# An antibody Fv against the archaeal ribosomal protein eL33

Target, large ribosomal subunit protein eL33 from Archaea: MEGTIVNFRRNSTGQRTNHLIITVKDVDNKEKASKLVGKKVTYNTGKKDMIGKVNAIHGNKGAVRAVFETGLPGQCLGKKVKVDKIETFLY

Starting antibody Fv, heavy chain and light chain: VH: EVQLVESGGGLVQPGGSLRLSCAASGYTSDEYLMNWVRQAPGKGLEWVGRIPMDDGVTQYSGKFKGRFTISADTSKNTAYLQMNSLRAEDTAVYYCARSDLLSIYQNLVWGQGTLVTVSS VL: DIQMTQSPSSLSASVGDRVTITCRSSQSLFFFKGKYNLEWYQQKPGKAPKLLIYKASSLESGVPSRFSGSGSGTDFTLTISSLQPEDFATYYCFQGSGLPYTFGQGTKVEIK

The two are predicted to dock like this:
Amino acid sequence: MEGTIVNFRRNSTGQRTNHLIITVKDVDNKEKASKLVGKKVTYNTGKKDMIGKVNAIHGNKGAVRAVFETGLPGQCLGKKVKVDKIETFLY
Amino acid sequence: EVQLVESGGGLVQPGGSLRLSCAASGYTSDEYLMNWVRQAPGKGLEWVGRIPMDDGVTQYSGKFKGRFTISADTSKNTAYLQMNSLRAEDTAVYYCARSDLLSIYQNLVWGQGTLVTVSS
Amino acid sequence: DIQMTQSPSSLSASVGDRVTITCRSSQSLFFFKGKYNLEWYQQKPGKAPKLLIYKASSLESGVPSRFSGSGSGTDFTLTISSLQPEDFATYYCFQGSGLPYTFGQGTKVEIK
Repeated sequence: MEGTIVNFRRNSTGQRTNHLIITVKDVDNKEKASKLVGKKVTYNTGKKDMIGKVNAIHGNKGAVRAVFETGLPGQCLGKKVKVDKIETFLY
Repeated sequence: EVQLVESGGGLVQPGGSLRLSCAASGYTSDEYLMNWVRQAPGKGLEWVGRIPMDDGVTQYSGKFKGRFTISADTSKNTAYLQMNSLRAEDTAVYYCARSDLLSIYQNLVWGQGTLVTVSS
Repeated sequence: DIQMTQSPSSLSASVGDRVTITCRSSQSLFFFKGKYNLEWYQQKPGKAPKLLIYKASSLESGVPSRFSGSGSGTDFTLTISSLQPEDFATYYCFQGSGLPYTFGQGTKVEIK
């Protein structure tokens, strides 16, 4: 699935560069967004893949929050990410 | 050090309502999720739902069909569990448990629990 | 929903014994590069649960090294290498891979 980085999440003392708000193509409500919780998010910097996880729902219109292992550069705003939908079955 | 204290448990008749509170201390940040987890006497743990403490989009186990509502007052670092239309099967110890919004793992930190008994 | 099944439901053991508890999930808990959305919790009677293991195999700070976790995919194991008096408790596996979050039914570890 394709997503777009909208913003960094902020707290009362500043912004967290590893905590992002992401909109996801064709995900426009809380019910659809809730199915993304736990999924892997990948941002390619051109040099490497940065890995994150959808952690929570943001708002009522399908946005999600993603937490990345390391902080993302500010250049990521407006860029695309990959959100995995496929569960891996192992017998 | 974070401490979580549940309160509001007690005896209630079937069909009744009860509101539980979970007060957090030791942190000033709202960068966490508060989970509610219950445990019937002699039984296992059951996740009820959770709320991000910063802006309140809740998620629930579908088992409770809207009978339970989770809310928060972030100025008091307190989460609430409103339980309506209570049944005998809702008798349990109710725990609050926090997870870090900045972590990809849950790593729950638990309160002491509060007992809810639903009985005639 | 992801179902979590523990085995055994209870066991009796002596101080110093090696104890093994298994947990099986109905879906893979794989996240990324050997990391799994599987946690282990210990609960003593009348007390709240306490985190022991996260990522299936990472030991939480302050947890004794006699506890270890292993496994992959859908099959996970908690091991206590030399059981101590304070380890008599109920143990739960937990999945954080998808909502609703779910626990195993628990494994009670008893004296003898």

The structures and the verdicts on binding described here were all computed; none was measured in a laboratory. Residues were numbered sequentially along each chain. Every design was compared with the working design, meaning the best one so far.

## The site and the starting contacts

The antibody covered a strongly basic patch of eL33. On the target, R9, R10, N11, T17 and H19 lay on one side, N55, A56, I57 and R65 beside them, and V37, K40, I51, G52 and K53 further along. V67, F68 and E69 added a small apolar stretch with one acidic residue.

Heavy-chain E31 paired with target R16, and heavy-chain D54 and D55 paired with arginines. Heavy-chain R50 hydrogen-bonded to the backbone of N55, while heavy-chain I104 packed against K53, V67 and E69. In the light chain, F31 and F32 packed on the strand residues, K35 paired with E69, and N37 hydrogen-bonded to K53.

## Heavy-chain position 50 and light-chain position 37

The first design combined two changes, heavy-chain R50M and light-chain N37W. Its predicted affinity fell. R50 had bonded to the N55 backbone and N37 to K53, but the model did not settle on a reliable placement for the variant, so its new contacts are unknown. Methionine's side chain cannot replace arginine's hydrogen bonds, which may have contributed. The working design stayed as it was.

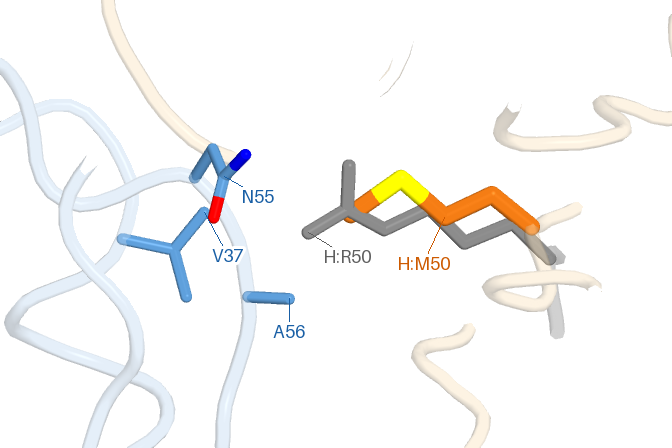
Heavy-chain R50M near target V37, N55 and A56, with the old side chain in gray, the new one in orange and the target's residues in blue. These views use one predicted model apiece and draw its polar contacts as dashes; a bond that most other predictions lack is treated as absent in the text.

Next came heavy-chain R50H together with heavy-chain I104D. The predicted effect was strongly negative, and neither change was kept. I104 had packed on K53, V67 and E69 and hydrogen-bonded to K53 through its backbone. The variant's pose was too uncertain to read. One plausible inference is that a negative aspartate suited neither apolar V67 nor acidic E69, though R50H may also have mattered.

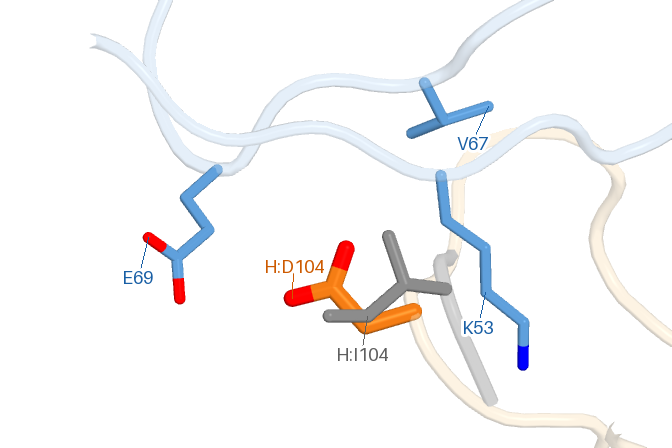
Heavy-chain I104D laid onto the earlier design's pose, with target K53, V67 and E69.

A set of four changes followed: heavy-chain E31F, D55R and L101N, with light-chain N37D. Together they were predicted to boost binding, and all four were carried forward. E31 had held R16 by charge and touched N11; F31 instead packed on R9, R10, T17 and H19. D55 lost its salt bridge with R65, and R55 hydrogen-bonded to that residue through its backbone. N101 packed on H19 as L101 had, bonded to it through its backbone, and gained a side-chain hydrogen bond to N55. Light-chain D37 formed a salt bridge with K53, a natural match of opposite charges that may have helped. Because the changes came together, none can be credited alone.

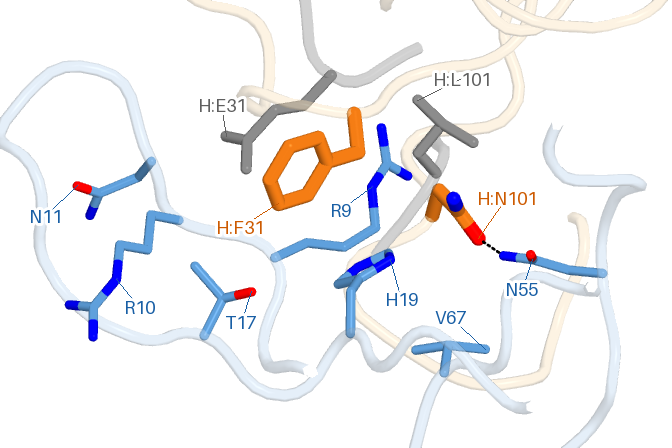
Heavy-chain E31F and L101N among target R9, R10, T17, H19 and N55.

Heavy-chain G56Y and light-chain D37E were then tried as a pair. Predicted affinity fell sharply, so G56 and D37 remained. G56 had only grazed R65, whereas D37 had its salt bridge with K53. No dependable pose emerged for the pair. Glutamate keeps the negative charge, so tyrosine's bulk in place of glycine is one possible cause, but the two effects were not separated.

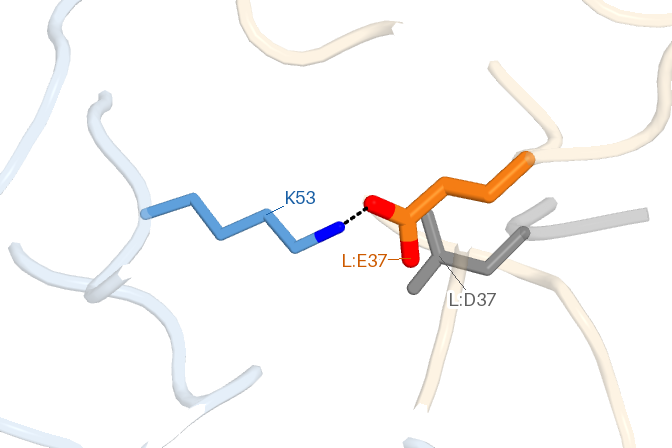
Light-chain D37E beside target K53.

## CDR-H1, CDR-L1 and their neighbors

Heavy-chain F31D was paired with light-chain F32V. Predicted affinity was essentially unchanged, and the working design was retained. D31 gave up the contacts of F31 with R9, R10, T17 and H19 but packed on R16 and formed a salt bridge with it. Light-chain V32 kept I51, lost K40 and reached E69. The new charge pairing may have offset the lost aromatic packing, although several neighboring contacts also shifted.

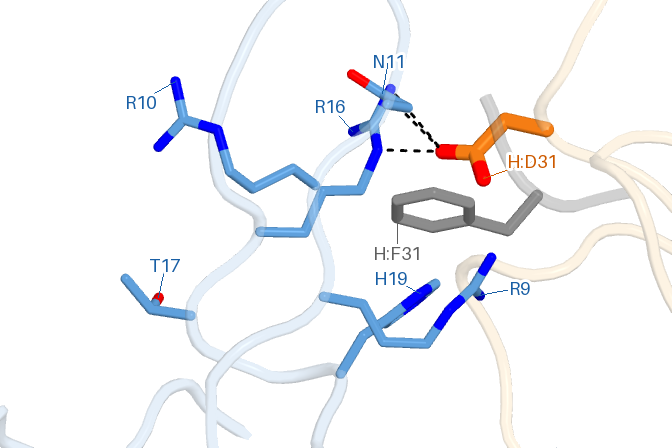
Heavy-chain F31D near target R9, R10, R16, T17 and H19.

The next design carried heavy-chain L33I and heavy-chain I104L. The predicted effect was positive, and both changes entered the working design. Position 33 made only marginal contact with N55 before and after. L104 kept its predecessor's contacts with K53, V67 and E69, including the backbone hydrogen bond to K53, and added F68. That extra apolar contact may have contributed, but the pair was not split. Heavy-chain P52 also came to pack on A56, while the N101 bond to N55 and a light-chain G96 backbone bond to K53 disappeared.

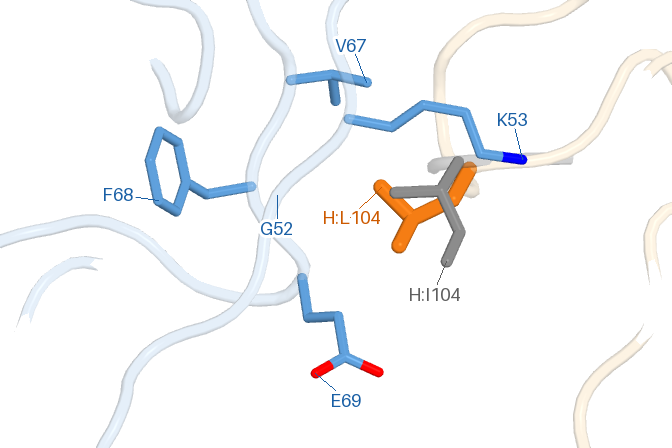
Heavy-chain I104L against target G52, K53, V67, F68 and E69.

Four changes came next: heavy-chain I33L, R50T and P52Y, plus light-chain D37K. This combination was predicted to diminish binding severely, and it was dropped. It disturbed the R50 bond to the N55 backbone, the P52 packing on A56 and the D37 salt bridge with K53, but what replaced them could not be resolved. Lysine at light-chain position 37 would set positive charge against positive K53, a likely handicap, though not one that can be isolated here.

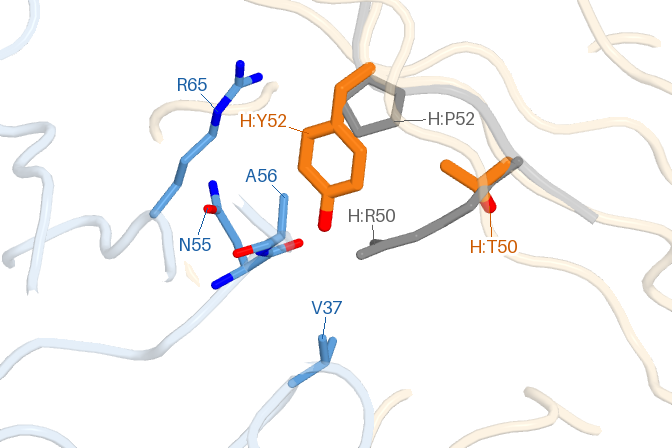
Heavy-chain P52Y and R50T laid onto the earlier design's pose, with target N55, A56 and R65.

Another four-part design joined heavy-chain F31M and R55S to light-chain F32Y and D37L. Predicted affinity again fell steeply, leaving the working design in place. F31 had packed on R9, R10, T17 and H19, R55 had used its backbone to reach R65, and light-chain F32 had packed on K40 and I51. The replacement contacts were too uncertain to describe. Leucine at light-chain position 37 cannot pair by charge with K53, which may be part of the reason.

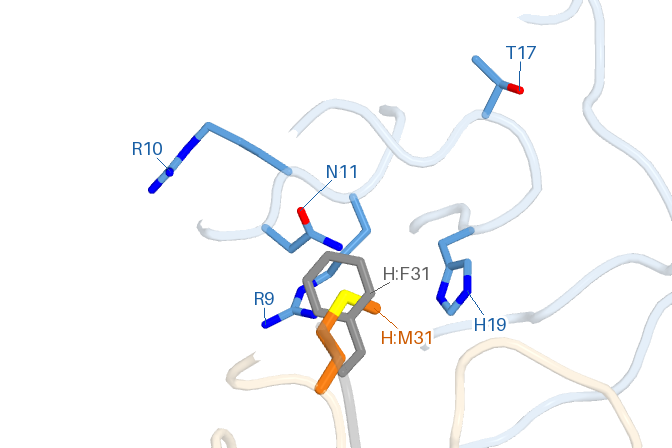
Heavy-chain F31M near target R9, R10, N11, T17 and H19.

## CDR-H3 and the K53 to E69 surface

Heavy-chain R55L and heavy-chain L104Y were tested together. Predicted affinity fell, and neither was adopted. L55 kept the backbone hydrogen bond to R65. Y104 still packed on G52, K53 and E69 and gained a side-chain hydrogen bond to E69, but it lost V67 and F68. Giving up that apolar contact may have outweighed the new polar one, with the caveat that R55L changed too.

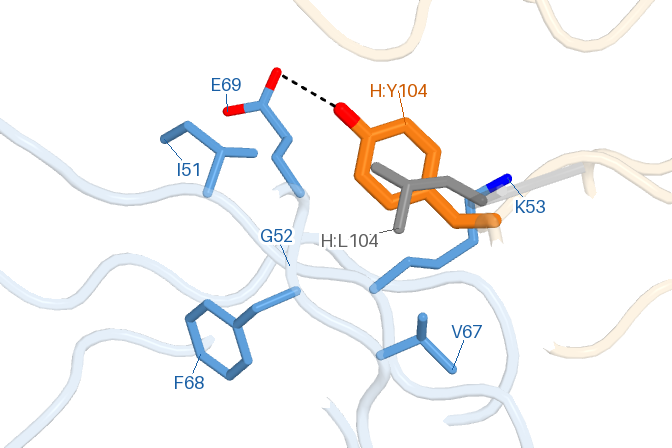
Heavy-chain L104Y around target G52, K53, V67, F68 and E69.

A single change, heavy-chain Y105W, came next. It was predicted to boost binding and became part of the working design. Both aromatics sat at the edge of the interface with only slight contact to K53. The N101 hydrogen bond to N55 reappeared, but the contacts do not clearly explain the gain. Tryptophan's larger aromatic surface is a possible factor.

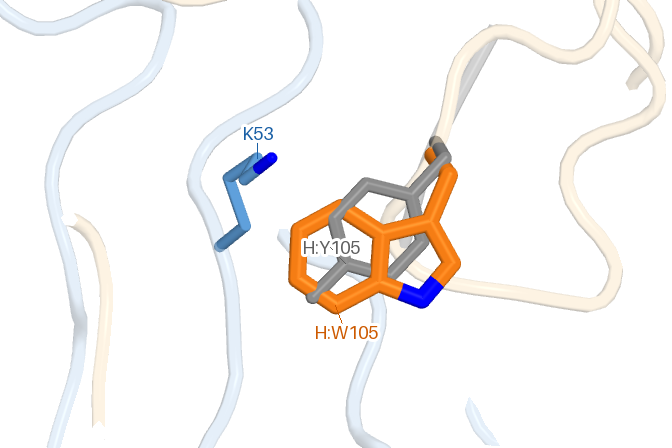
Heavy-chain Y105W near target K53.

Heavy-chain G56D then arrived with three light-chain changes, Q27F, D37Q and L99W. The predicted effect was strongly negative, and the set was rejected. G56 had barely met R65, Q27 had no steady contact, D37 had paired with K53, and L99 had packed on V37. The new pose was not trustworthy enough to show what changed. Glutamine is neutral and would forfeit the charge attraction to K53, one likely cost among several possible ones.

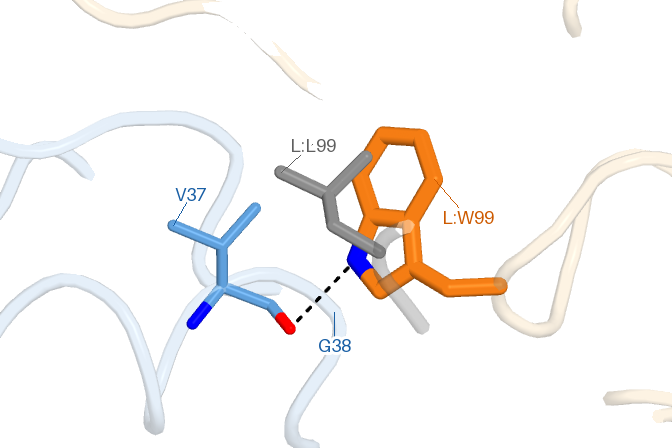
Light-chain L99W near target V37 and G38.

## CDR-H2 around heavy-chain position 52

Heavy-chain P52S was made alone. Predicted affinity dropped sharply, so P52 was kept. Proline had packed on A56; serine lost that contact and made only a faint one with R65. Smaller, more polar serine probably offered less apolar surface to alanine. The surroundings shifted as well: D54 gained a salt bridge with R65, but the backbone bonds of D54 and R55 to R65 were lost, as was N101's packing on H19.

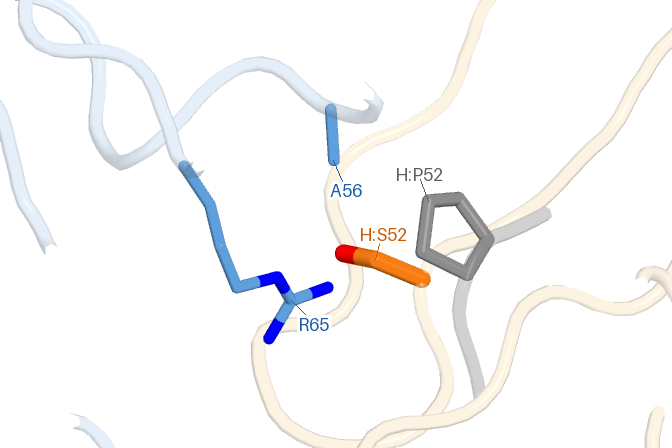
Heavy-chain P52S near target A56 and R65.

The following design combined heavy-chain R50Y, V57Q and S103P with light-chain D37P. It was predicted to weaken binding greatly, and nothing was carried over. R50 had bonded to the N55 backbone, V57 had packed on I57, S103 had scarcely met V67, and D37 had paired with K53. The model left the new arrangement unresolved. Proline at light-chain position 37 carries no charge to attract K53, which may have contributed.

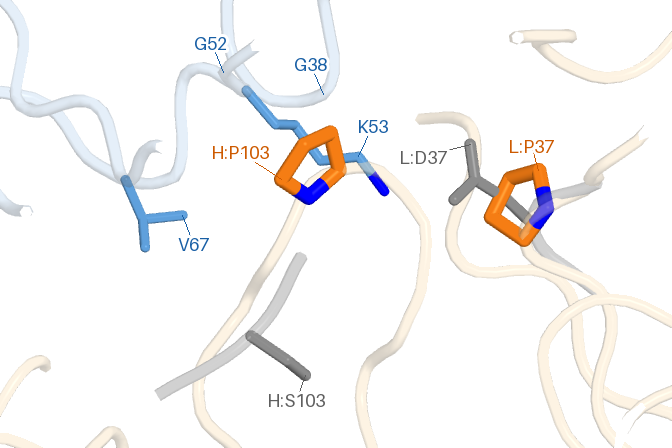
Heavy-chain S103P and light-chain D37P laid onto the earlier design's pose, with target G52, K53 and V67.

## Heavy-chain N101 and light-chain F31

Heavy-chain N101L stood alone. Predicted affinity fell, and N101 remained. The asparagine had packed on H19, bonded to it through its backbone and reached N55 with its side chain. Leucine packed on both H19 and N55 but kept only a backbone bond, now to N55. A polar side chain seems better suited than an apolar one beside these two polar residues.

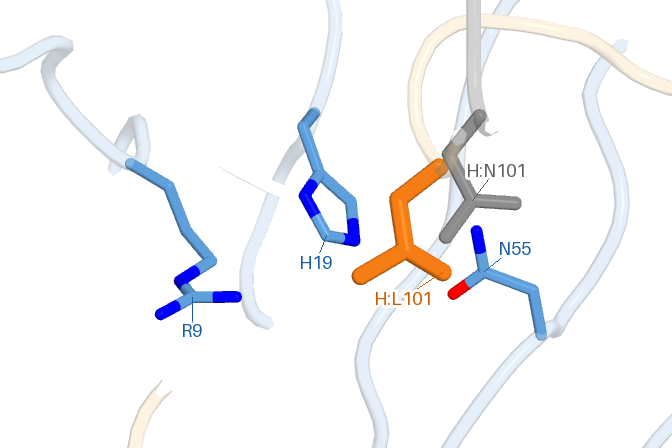
Heavy-chain N101L near target H19 and N55.

Light-chain F31T was also a single change. The predicted effect was strongly negative, and F31 stayed. Phenylalanine had packed on K40, I51 and K53, while threonine kept only a backbone hydrogen bond to K40. The smaller side chain probably could not replace the broad aromatic contact. Heavy-chain packing by P52 on A56 and N101 on H19 was lost too.

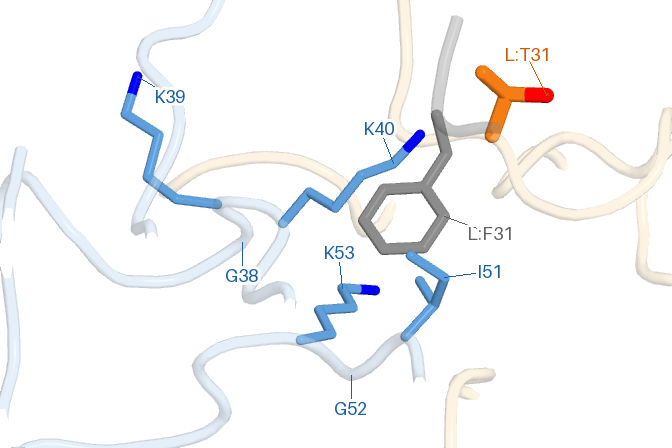
Light-chain F31T among target K40, I51 and K53.

Heavy-chain F31S, P52Q and N101L were next combined with light-chain S97L. Predicted affinity fell heavily, and the working design was unchanged. S31 exchanged broad packing for a hydrogen bond to R9. Q52 still packed on A56 and added I57, while L101 lost H19, and L97 made only marginal contact. R55 now lay close to R65, where like charges may repel. With four changes together, the blame cannot be assigned.

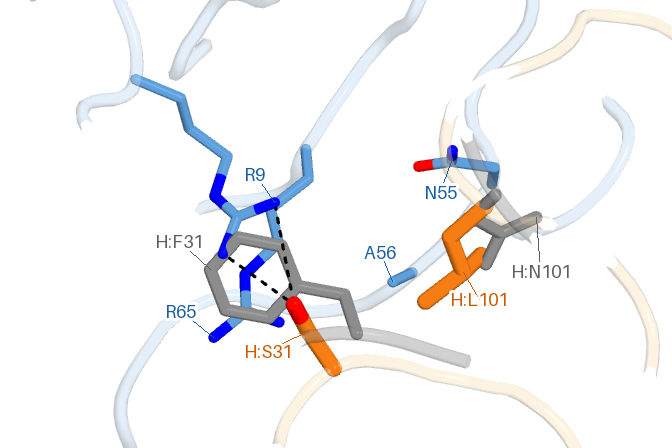
Heavy-chain F31S and N101L, with the old binder laid onto the new pose, near target R9, N55, A56 and R65.

## CDR-H1 at positions 30 and 31

Heavy-chain D30E left predicted affinity about level and was not adopted. D30 had packed on N11; E30 did so too, while also packing on S12 and hydrogen-bonding to its backbone. The N101 bond to N55 was lost. The retained negative charge may help explain the small effect.

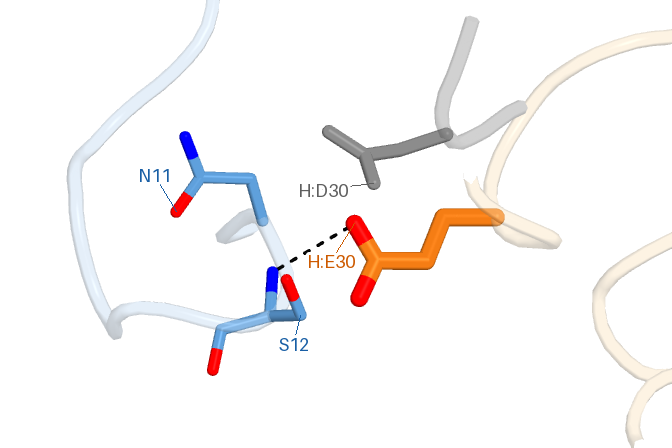
Heavy-chain D30E near target N11 and S12.

Heavy-chain F31L had a neutral predicted effect, so F31 was kept. Leucine held T17 and H19 but lost R9 and R10. I33 gained packing on N55 and L102 a backbone bond to N18, while D30 lost N11 and N101 lost its packing on H19 and its bond to N55. Leucine's apolar side chain may have preserved enough of the packing.

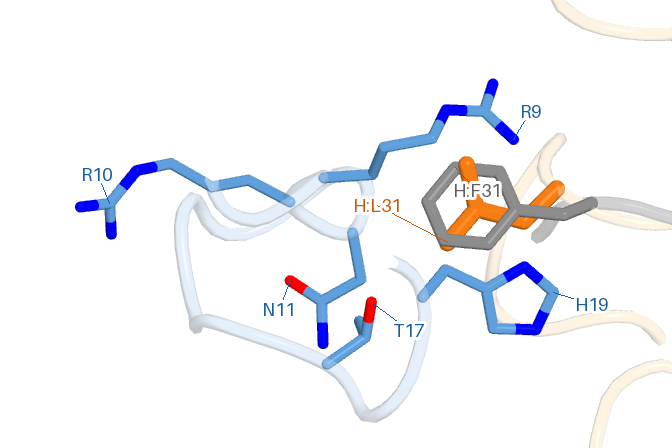
Heavy-chain F31L near target R9, R10, T17 and H19.

## The final design

The overall best was the design that introduced heavy-chain W105. It kept heavy-chain F31, I33, R55, N101 and L104 and light-chain D37, and its predicted affinity was far above the starting antibody's.

Final antibody Fv, heavy chain and light chain: VH: EVQLVESGGGLVQPGGSLRLSCAASGYTSDFYIMNWVRQAPGKGLEWVGRIPMDRGVTQYSGKFKGRFTISADTSKNTAYLQMNSLRAEDTAVYYCARSDNLSLWQNLVWGQGTLVTVSS VL: DIQMTQSPSSLSASVGDRVTITCRSSQSLFFFKGKYDLEWYQQKPGKAPKLLIYKASSLESGVPSRFSGSGSGTDFTLTISSLQPEDFATYYCFQGSGLPYTFGQGTKVEIK

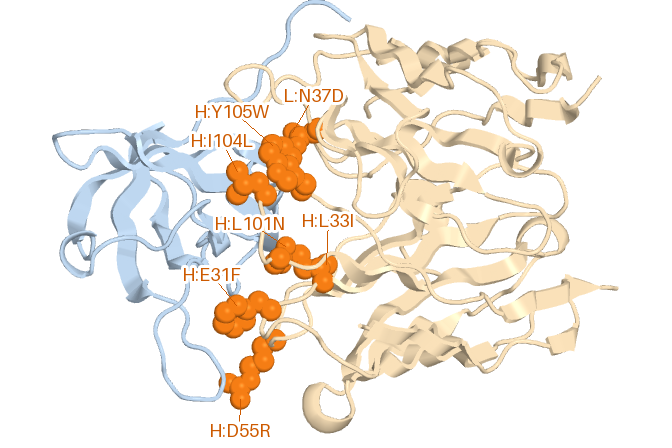
The whole final complex, with the target in pale blue, the binder in pale orange and the side chains that differ from the start as orange spheres.

## What this target wants from a binder

The clearest lessons came from single changes. The predictions favored a large aromatic at light-chain position 31, over K40, I51 and K53, and disfavored threonine there. They favored proline over serine at heavy-chain position 52, against A56, and asparagine over leucine at 101, between H19 and N55. They also favored tryptophan over tyrosine at 105, for reasons the contacts left unclear.

Other positions were tested only in combination. At heavy-chain position 104, leucine joined a favorable pair, and designs with aspartate or tyrosine fared worse, which suggests an apolar side chain toward V67 and F68. Aspartate at light-chain position 37 suited K53 by charge, and every design that replaced it lost predicted affinity, including one with glutamate. Arginine at heavy-chain position 50 likewise outlasted every set that removed it. Bulk or charge at heavy-chain position 56 appeared only in unfavorable sets and remains a risk.

Heavy-chain positions 30 and 31 were more tolerant. Glutamate matched aspartate at 30, and leucine matched phenylalanine at 31, where aspartate also held level alongside a light-chain change. Overall, the predictions favored negative charge placed to meet the target's lysines and arginines, apolar surface over its few apolar residues, and caution about adding positive charge near K53 or R65.